# Side-chain chemistry at the interface of a minibinder and a bacterial phosphatase

A polar protein surface poses a difficult chemical problem, because its charges and amides are already well served by water, and a binder must compensate for whatever water it displaces. The site examined here, on a bacterial protein of the low molecular weight phosphatase family, was largely of this kind, with acidic, basic and amide side chains interspersed among a few hydrophobic ones.

Target sequence: MIKKSKPTIAFICIENSCRSQIAEAFANMLNQETYEVISGGSQPSSEVNSNAVKLMAELGYDMSLHKPKSINNLEQVEVEILVSMGCGEACPNLYSKRKIDWEIPDPKKMSLDEFREIRDSIKGKVESLFEELLKN

Starting minibinder, 87 residues: GPEERAEAEEREQVRVDAAEERVIRDLNQFKAAVKTMNEGERLRLAEELKARARRILYRAGPSGVHEGDIEEFLEKLDEAIERVLAQ

The predicted pose of the binder on its target:
């Protein structure tokens, strides 16, 4: 019996410590086993940003297991949807069937309240995307 | 040679990373499932998740090179499961 692999959604930014990690987290909450969800960065940091962890915990999502990962792990993966966040021309050139760019500012040096606003913006964008993807 | 070993270790790291991502999704499914279960069912499902995570990770990283990372992840998973069970 041949099993079809799930299509992959990849969320990317430069460091994979804030924006793409938060997007992955929201996608994990919404996915219902339809997609393989991953994230990565072109220059991954050593750990997920502590404010990202704290702010997602406010919503009941435990990010303690998340790690920044190199986007190079995606070179052999067929990516259905590639979502980049605030990397502009620095975004990796990965092949994908669909490319989306969300212009989301880097929250790393923002206050916690400003960072929360960024989290909520990402939440809305991921929710809209998955509403579209799961409509069938 | 040393280049071949480095490539093999890197490929194994990719598999371990993917396995960790799968376990994170399983944890999120666990969180949703336990909301409607009694305590005995929740504890049984938690032990099944821990056992499955260990099997998945060591199957992805069998060489021993990544044992430290795997055990650290499993320890964090145990802690996350305990937080879920405590509400």
């Amino acid at each position: 019996m041949i099993k079809k692999s799930k299509p992959t959604i990849a969320f990317i930014c430069i460091e994979n410590s804030c924006r793409s990690q938060i997007a992955e987290a929201f996608a994990n909450m919404l996915n219902q086993e339809t997609y393989e969800v991953i994230s990565g960065g072109s220059q991954p940091s050593s750990e997920v940003n502590s404010n990202a962890v704290k702010l997602m915990a406010e919503l009941g999502y435990d990010m303690s297991l998340h790690k920044p990962k190199s986007i190079n792990n995606l070179e052999q993966v067929e990516v259905e949807i590639l979502v980049s966040m605030g990397c502009g021309e620095a975004c990796p050139n990965l092949y994908s069937k669909r490319k989306i760019d969300w212009e989301i500012p880097d929250p790393k040096k923002m206050s916690l309240d400003e960072f929360r606003e960024i989290r909520d913006s990402i939440k809305g964008k991921v929710e809209s995307l998955f509403e579209e993807l799961l409509k069938n | 040679g040393p280049e071949e070993r480095a490539e093999a270790e890197e490929r194994e790291q990719v598999r371990v990373d993917a396995a960790e991502e799968r376990v994170i999704r399983d944890l999120n499914q666990f969180k949703a499932a336990v909301k409607t279960m009694n305590e005995g069912e929740r504890l049984r499902l938690a032990e099944e998740l821990k056992a499955r995570a260990r099997r998945i990770l060591y199957r992805a990283g069998p060489s021993g090179v990544h044992e430290g990372d795997i055990e650290e992840f499993l320890e964090k998973l145990d802690e996350a499961i305990e937080r879920v069970l405590a509400q």

All structures were computed rather than measured, and every effect on binding was a judgement drawn from a structure prediction model's rating of the interface. Each step made one or more replacements in the best binder so far, called the baseline, and was compared with it.

## The contacts around target Leu65 and Glu36

Step 1, F73I, scored far below the starting design. Binder Phe73, in helix 3, had rested against Leu65 in a target loop, whereas the isoleucine variant could not be placed on the target with confidence. Isoleucine is hydrophobic but shorter and branched near the backbone, so the ring's reach or flat face may have been needed.

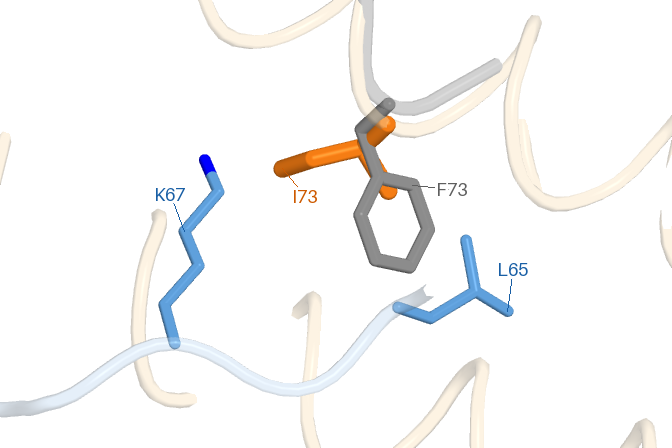
F73I laid onto the baseline pose near target Leu65 and Lys67, with the old side chain in gray, the new one in orange and target residues in blue. Only one of the repeated predictions is pictured each time, with dashes for its possible hydrogen bonds; a bond that most other predictions lack is treated as absent in the text.

With F73K in step 2, the modelled interaction became much weaker. No reliable pose emerged. Lysine has the length that isoleucine lacks, but it would have brought a flexible, charged chain to target Leu65, probably a poor substitute for an aromatic surface.

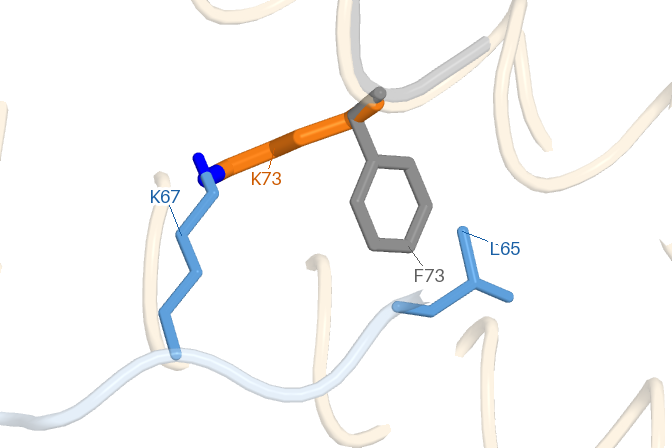
F73K superimposed on the baseline pose, with target Leu65 and Lys67.

In step 3, R25L was expected to reduce affinity. Binder Arg25, in helix 1, had formed a salt bridge with Glu36 and a hydrogen bond to the backbone of Val37, both in a target strand. The leucine side chain can do neither, which plausibly explained the decline, although the variant's placement was too uncertain to show new contacts.

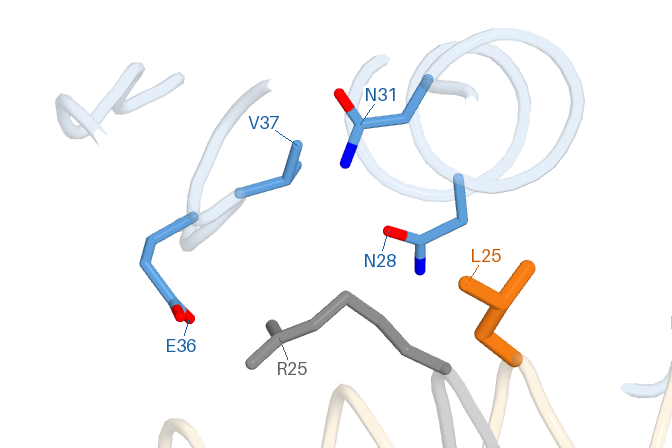
R25L beside target Asn28, Asn31, Glu36 and Val37.

Step 4 combined D17E with R25L and underperformed in silico by a wide margin. Binder Asp17 had lain against target Lys69 and hydrogen-bonded to target Asn73, and the variant had no dependable pose. Since the loss exceeded that from R25L alone, lengthening the acid at position 17 appeared to add a cost, at least when Arg25 was absent.

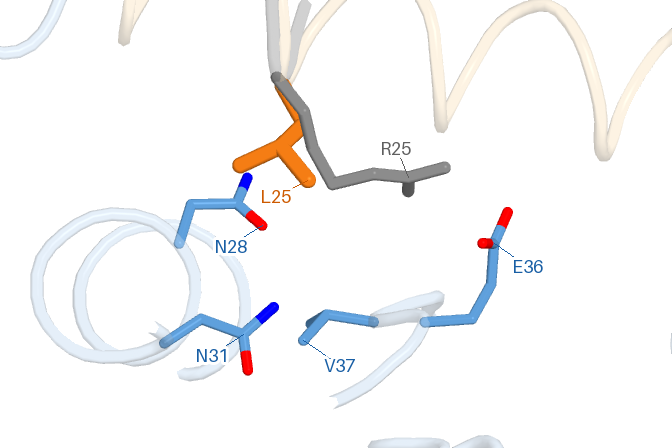
The R25L replacement of the double variant, with target Asn28, Asn31, Glu36 and Val37.

The R83H variant of step 5 was expected to be a weaker binder. From helix 3, Arg83 had made a salt bridge with target Asp62 and a hydrogen bond with target Ser64. Histidine is shorter and mostly uncharged at neutral pH, so it probably served this loop less well, though the model did not settle on a bound arrangement.

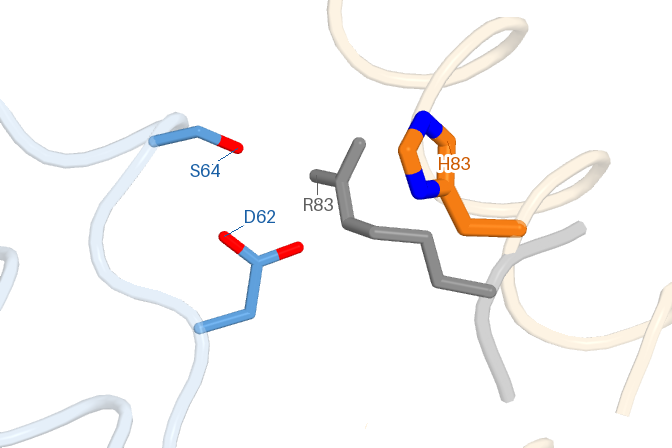
R83H with target Asp62 and Ser64.

Step 6 introduced F73V, which scored far below the baseline. The packing on target Leu65 again gave way to an unresolved pose. With valine, isoleucine and lysine all faring badly, position 73 seemed to need the size and shape of the ring, whether for touching the target or for supporting the binder's own helices.

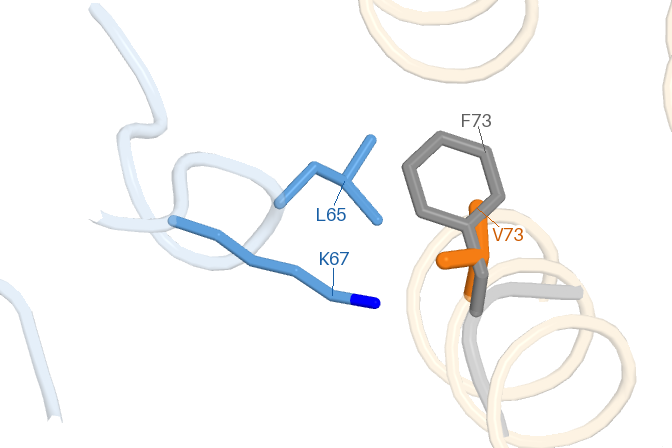
F73V overlaid on the baseline pose beside target Leu65 and Lys67.

I24L, in step 7, weakened the modelled interaction. Binder Ile24 had packed against target Leu65 and His66, while the leucine variant could not be positioned reliably. These side chains are isomers, so the result suggested a sensitivity to branching and shape. The starting design remained the baseline.

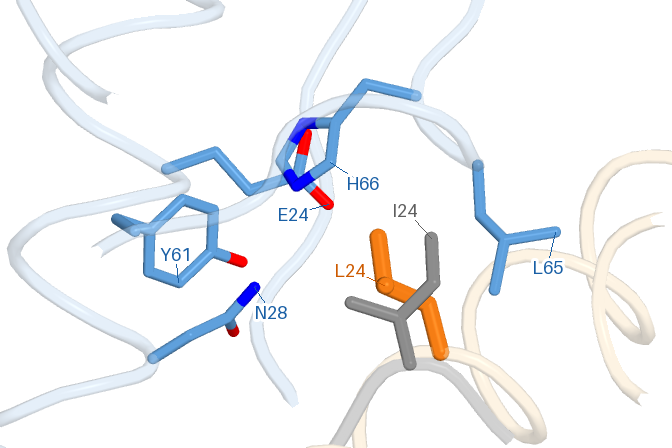
I24L among target Glu24, Asn28, Tyr61, Leu65 and His66.

## The polar side chains of target Glu33, Lys67 and Gln76

Step 8, Q29K, scored about level with the baseline and was not retained. Binder Gln29 had packed against target Glu33 and hydrogen-bonded to it. Lysine kept the packing and formed a salt bridge, while binder Asn28 lost its hydrogen bond to target Tyr61. The changes may have cancelled, or an ion pair competing with water may have offered little over the neutral bond.

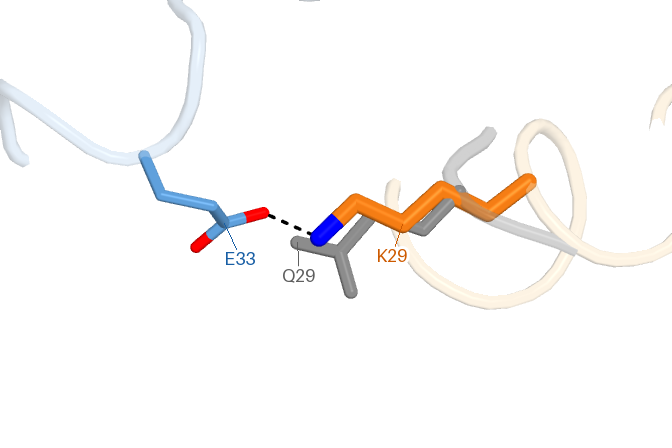
Q29K next to target Glu33.

In step 9, D69E and V84I together were expected to enhance affinity greatly, and the pair entered the baseline. Both lay in helix 3. Binder Asp69 had only grazed target Lys67, whereas the longer glutamate reached it in a salt bridge. Binder Val84 had made no persistent target contact, and isoleucine brushed target Asp62.

Helix 1 also sat differently. Binder Leu27 now packed against target Asp62, and binder Lys31 against target Gly60, while binder Asn28 exchanged its hydrogen bond to target Tyr61 for one to the Asp62 backbone. The gain could have come from the ion pair, from better seating along this loop, or from both, and neither replacement was tested alone.

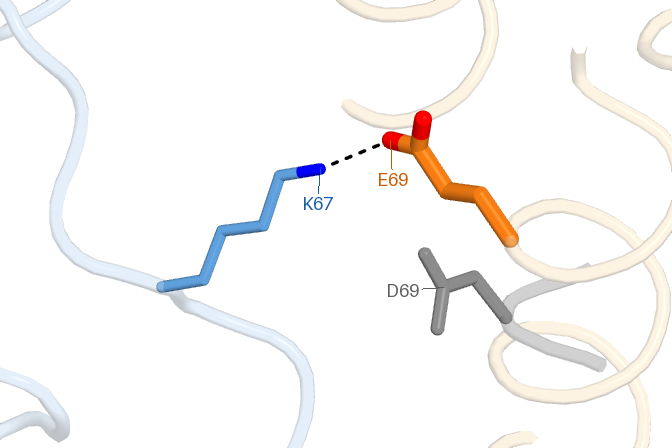
The D69E replacement with target Lys67.

Step 10 paired R11H with E69N and left the modelled interaction essentially unchanged, so neither was kept. Binder Arg11 had scarcely reached target Gln76, but histidine packed against it and formed a hydrogen bond. Binder Asn69 gave up the salt bridge to target Lys67, and binder Leu27 left target Asp62. Either the histidine compensated, or that salt bridge mattered less than step 9 might have implied.

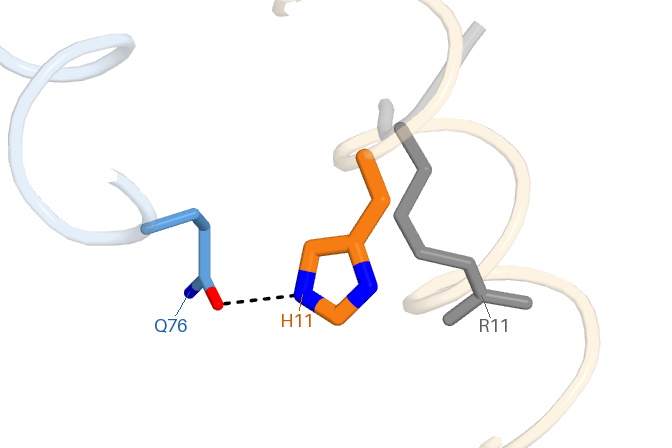
The R11H replacement with target Gln76.

E7R, in step 11, performed much like the baseline in silico and was set aside. Neither glutamate nor arginine at this early position in helix 1 held a stable contact with the target, which probably explained why reversing the charge made so little difference.

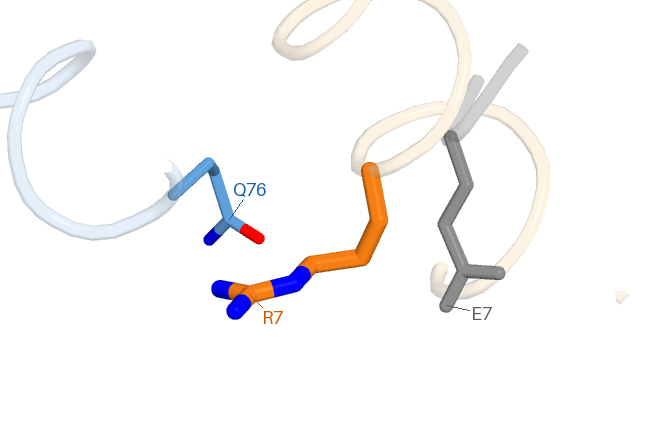
E7R shown with target Gln76.

## The middle of helix 1

The D17R variant of step 12 was expected to be a much weaker binder. In this baseline, binder Asp17 formed a salt bridge with target Lys67, and with arginine there was no trustworthy pose. A long cation facing the target loop that carried Lys67 and Lys69 would probably have turned attraction into repulsion. Together with step 4, this suggested a preference for a short acid.

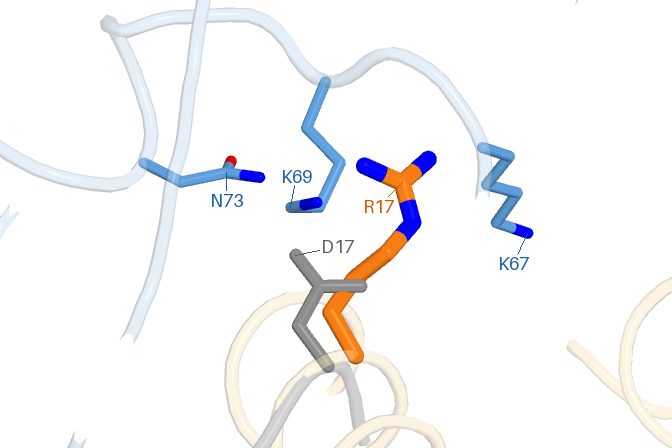
D17R near target Lys67, Lys69 and Asn73.

Step 13, E21R with I24L, scored far below the baseline. Binder Glu21 had paired with target Lys69 while lying close to the like charge of target Glu24. Arginine instead turned to the target strand, forming a salt bridge with Glu36, hydrogen-bonding to the Val37 backbone and packing against Ile38. Binder Leu24 still touched target Leu65 and His66.

Elsewhere, binder Arg25 lost its packing on target Asn28, and binder Leu27 and Asn28 lost their respective packing and backbone hydrogen bond with target Asp62. The bulky arginine may have made its contacts at the expense of its neighbours, but I24L had been unfavorable alone in the earlier baseline, so the loss could not be assigned to E21R only.

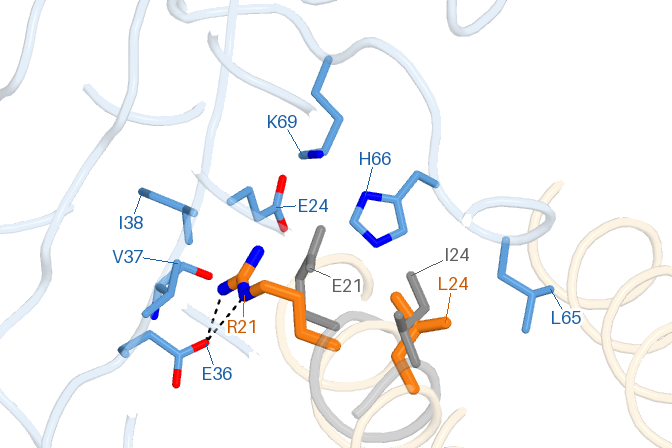
E21R and I24L with target Glu24, Glu36, Val37, Ile38, Leu65, His66 and Lys69.

In step 14, Q29E was expected to reduce affinity. Binder Gln29 had by then been in only marginal contact with target Glu33, and glutamate put a negative charge beside that acid. Because the two side chains are nearly equal in size and lysine had been tolerated, repulsion was the likeliest cause.

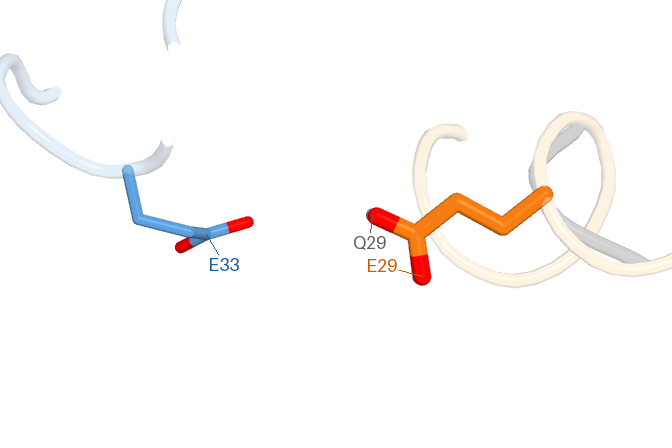
Q29E next to target Glu33.

E20L underperformed in silico in step 15. Binder Glu20 had formed a salt bridge with target Lys67, and leucine found no lasting partner. Binder Ile24 also lost target His66, and binder Leu27 lost target Asp62. A new salt bridge from binder Arg22 to target Glu36 apparently did not compensate, and it came with binder Asp26 approaching the like charge of target Glu33.

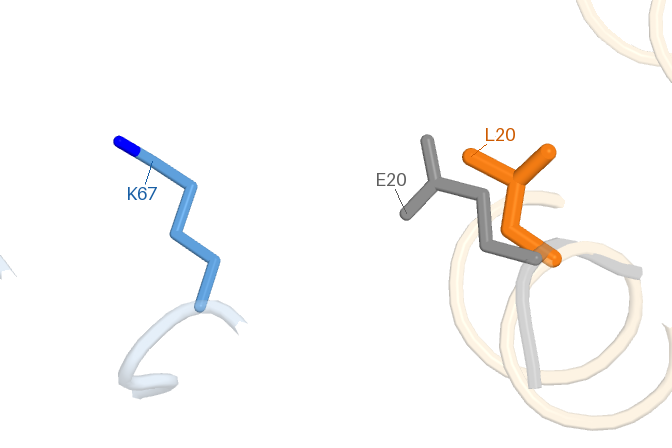
E20L with target Lys67.

The modelled interaction grew weaker with R25S in step 16. Binder Arg25, which in this baseline lay against target Asn28, gave way to a serine with no sustained contact. Binder Gln29 gained packing on target Glu33, but binder Leu27 and Asn28 lost contacts in the target's Tyr61 and Asp62 region. As leucine had also been unfavorable, position 25 seemed to benefit from arginine's length, its charged tip or both. The baseline was still that of step 9.

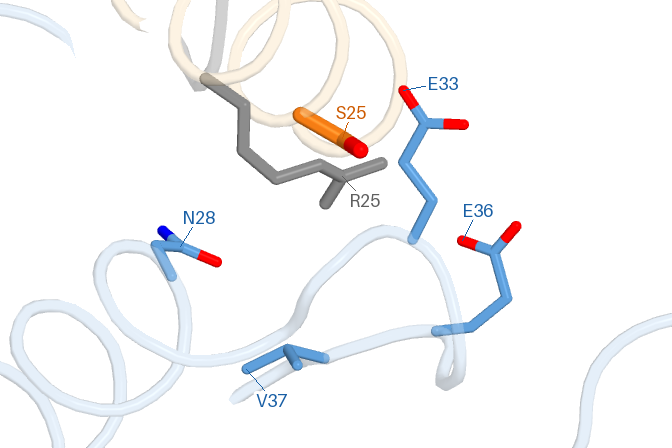
R25S with target Asn28, Glu33, Glu36 and Val37.

## Helix 1 against the target helices

Step 17, E10A, scored far above the baseline and was carried forward. Binder Glu10 had hydrogen-bonded to target Gln76, whereas alanine packed against both target Asn73 and Gln76. Binder Glu7 and Arg11 also came to rest on Gln76, and binder Gln13 on Asn73. Farther along the helix, Leu27 and Lys31 lost their packing on target Asp62 and Gly60, respectively.

A small, helix-favoring side chain probably let this end of the binder lie closer to the target without the cost of stripping water from a carboxylate. On that reading, a hydrogen bond was worth less than the close fit it had obstructed.

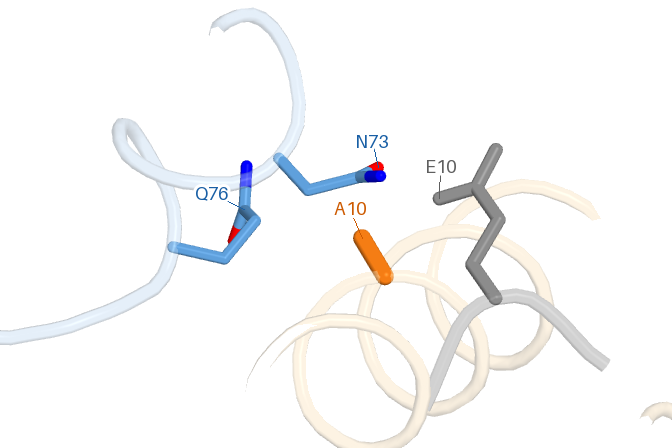
E10A with target Asn73 and Gln76.

The E21S variant of step 18 was expected to be a stronger binder and became the baseline. Binder Glu21 had made a salt bridge with target Lys69 and a hydrogen bond with target Asn28, but in packing against target Val37 and Glu24 it had pressed one acid against another. Serine hydrogen-bonded to target Glu24, Asn28 and the Val37 backbone, and its own backbone also bonded to that asparagine.

The improvement came despite the loss of the Lys69 pairing and of the salt bridges from binder Arg22 to target Glu36 and binder Arg83 to target Asp62. A compact hydroxyl, able both to donate and to accept hydrogen bonds, apparently suited this spot better than a long charged side chain.

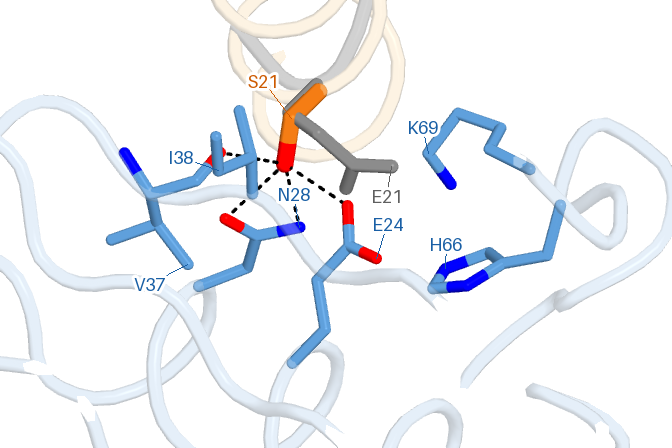
E21S among target Glu24, Asn28, Val37, Ile38, His66 and Lys69.

In step 19, E7R with E69Q was expected to leave affinity about the same, and the baseline stood. Binder Arg7 lay against target Gln76 as glutamate had, while binder Gln69 kept only a glancing contact with target Lys67 in place of the salt bridge. As in step 10, the charge at binder position 69 appeared dispensable, although it was again removed alongside another replacement.

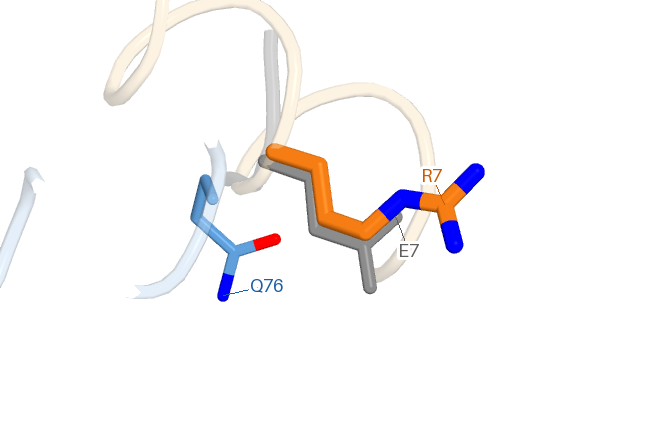
The E7R replacement of the double variant, with target Gln76.

## The interface as a whole

The best design was that of step 18, which carried E10A, E21S, D69E and V84I. It scored far above the starting design, and its interface was predicted with confidence.

Its sequence was: GPEERAEAEAREQVRVDAAESRVIRDLNQFKAAVKTMNEGERLRLAEELKARARRILYRAGPSGVHEGEIEEFLEKLDEAIERILAQ

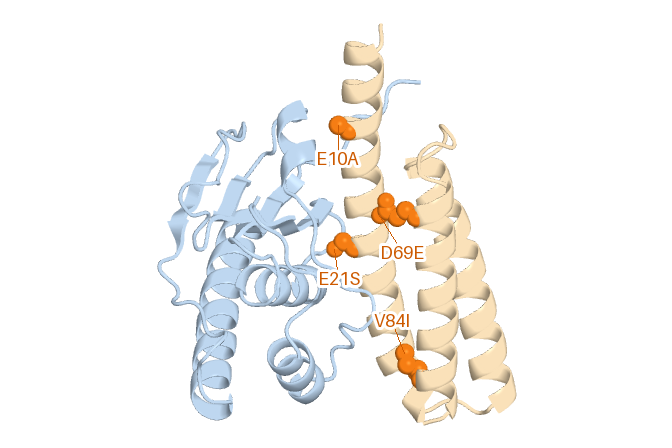
The whole final complex, with the target in pale blue, the binder in pale orange and the side chains that differ from the start as orange spheres.

The predictions favored a binder that covered target Leu65 with hydrophobic side chains of particular shapes, namely phenylalanine at position 73 and isoleucine at 24, accompanied in the final model by Lys76 and Leu77. Around this patch they favored the binder acids Asp17 and Glu20 facing target Lys67 and Lys69, arginine at 25 near target Asn28 and Glu33, and arginine at 83 near target Ser64. Small residues were preferred where helix 1 met the target helices, with alanine at 10 against Asn73 and Gln76, and serine at 21 bonding to Glu24 and Asn28. Binder Glu69 and Ile84 were favored as a pair, with their separate shares unresolved, while position 7 tolerated either charge.

The same predictions argued against exchanging the ring at binder position 73 for a smaller aliphatic or a charged chain, placing a cation at 17, putting leucine at 20 or 24, or shortening the arginines at 25 and 83. They also disfavored glutamate at 10, where it seemed to hinder close packing, and at 21 and 29, where it faced the target's own acids.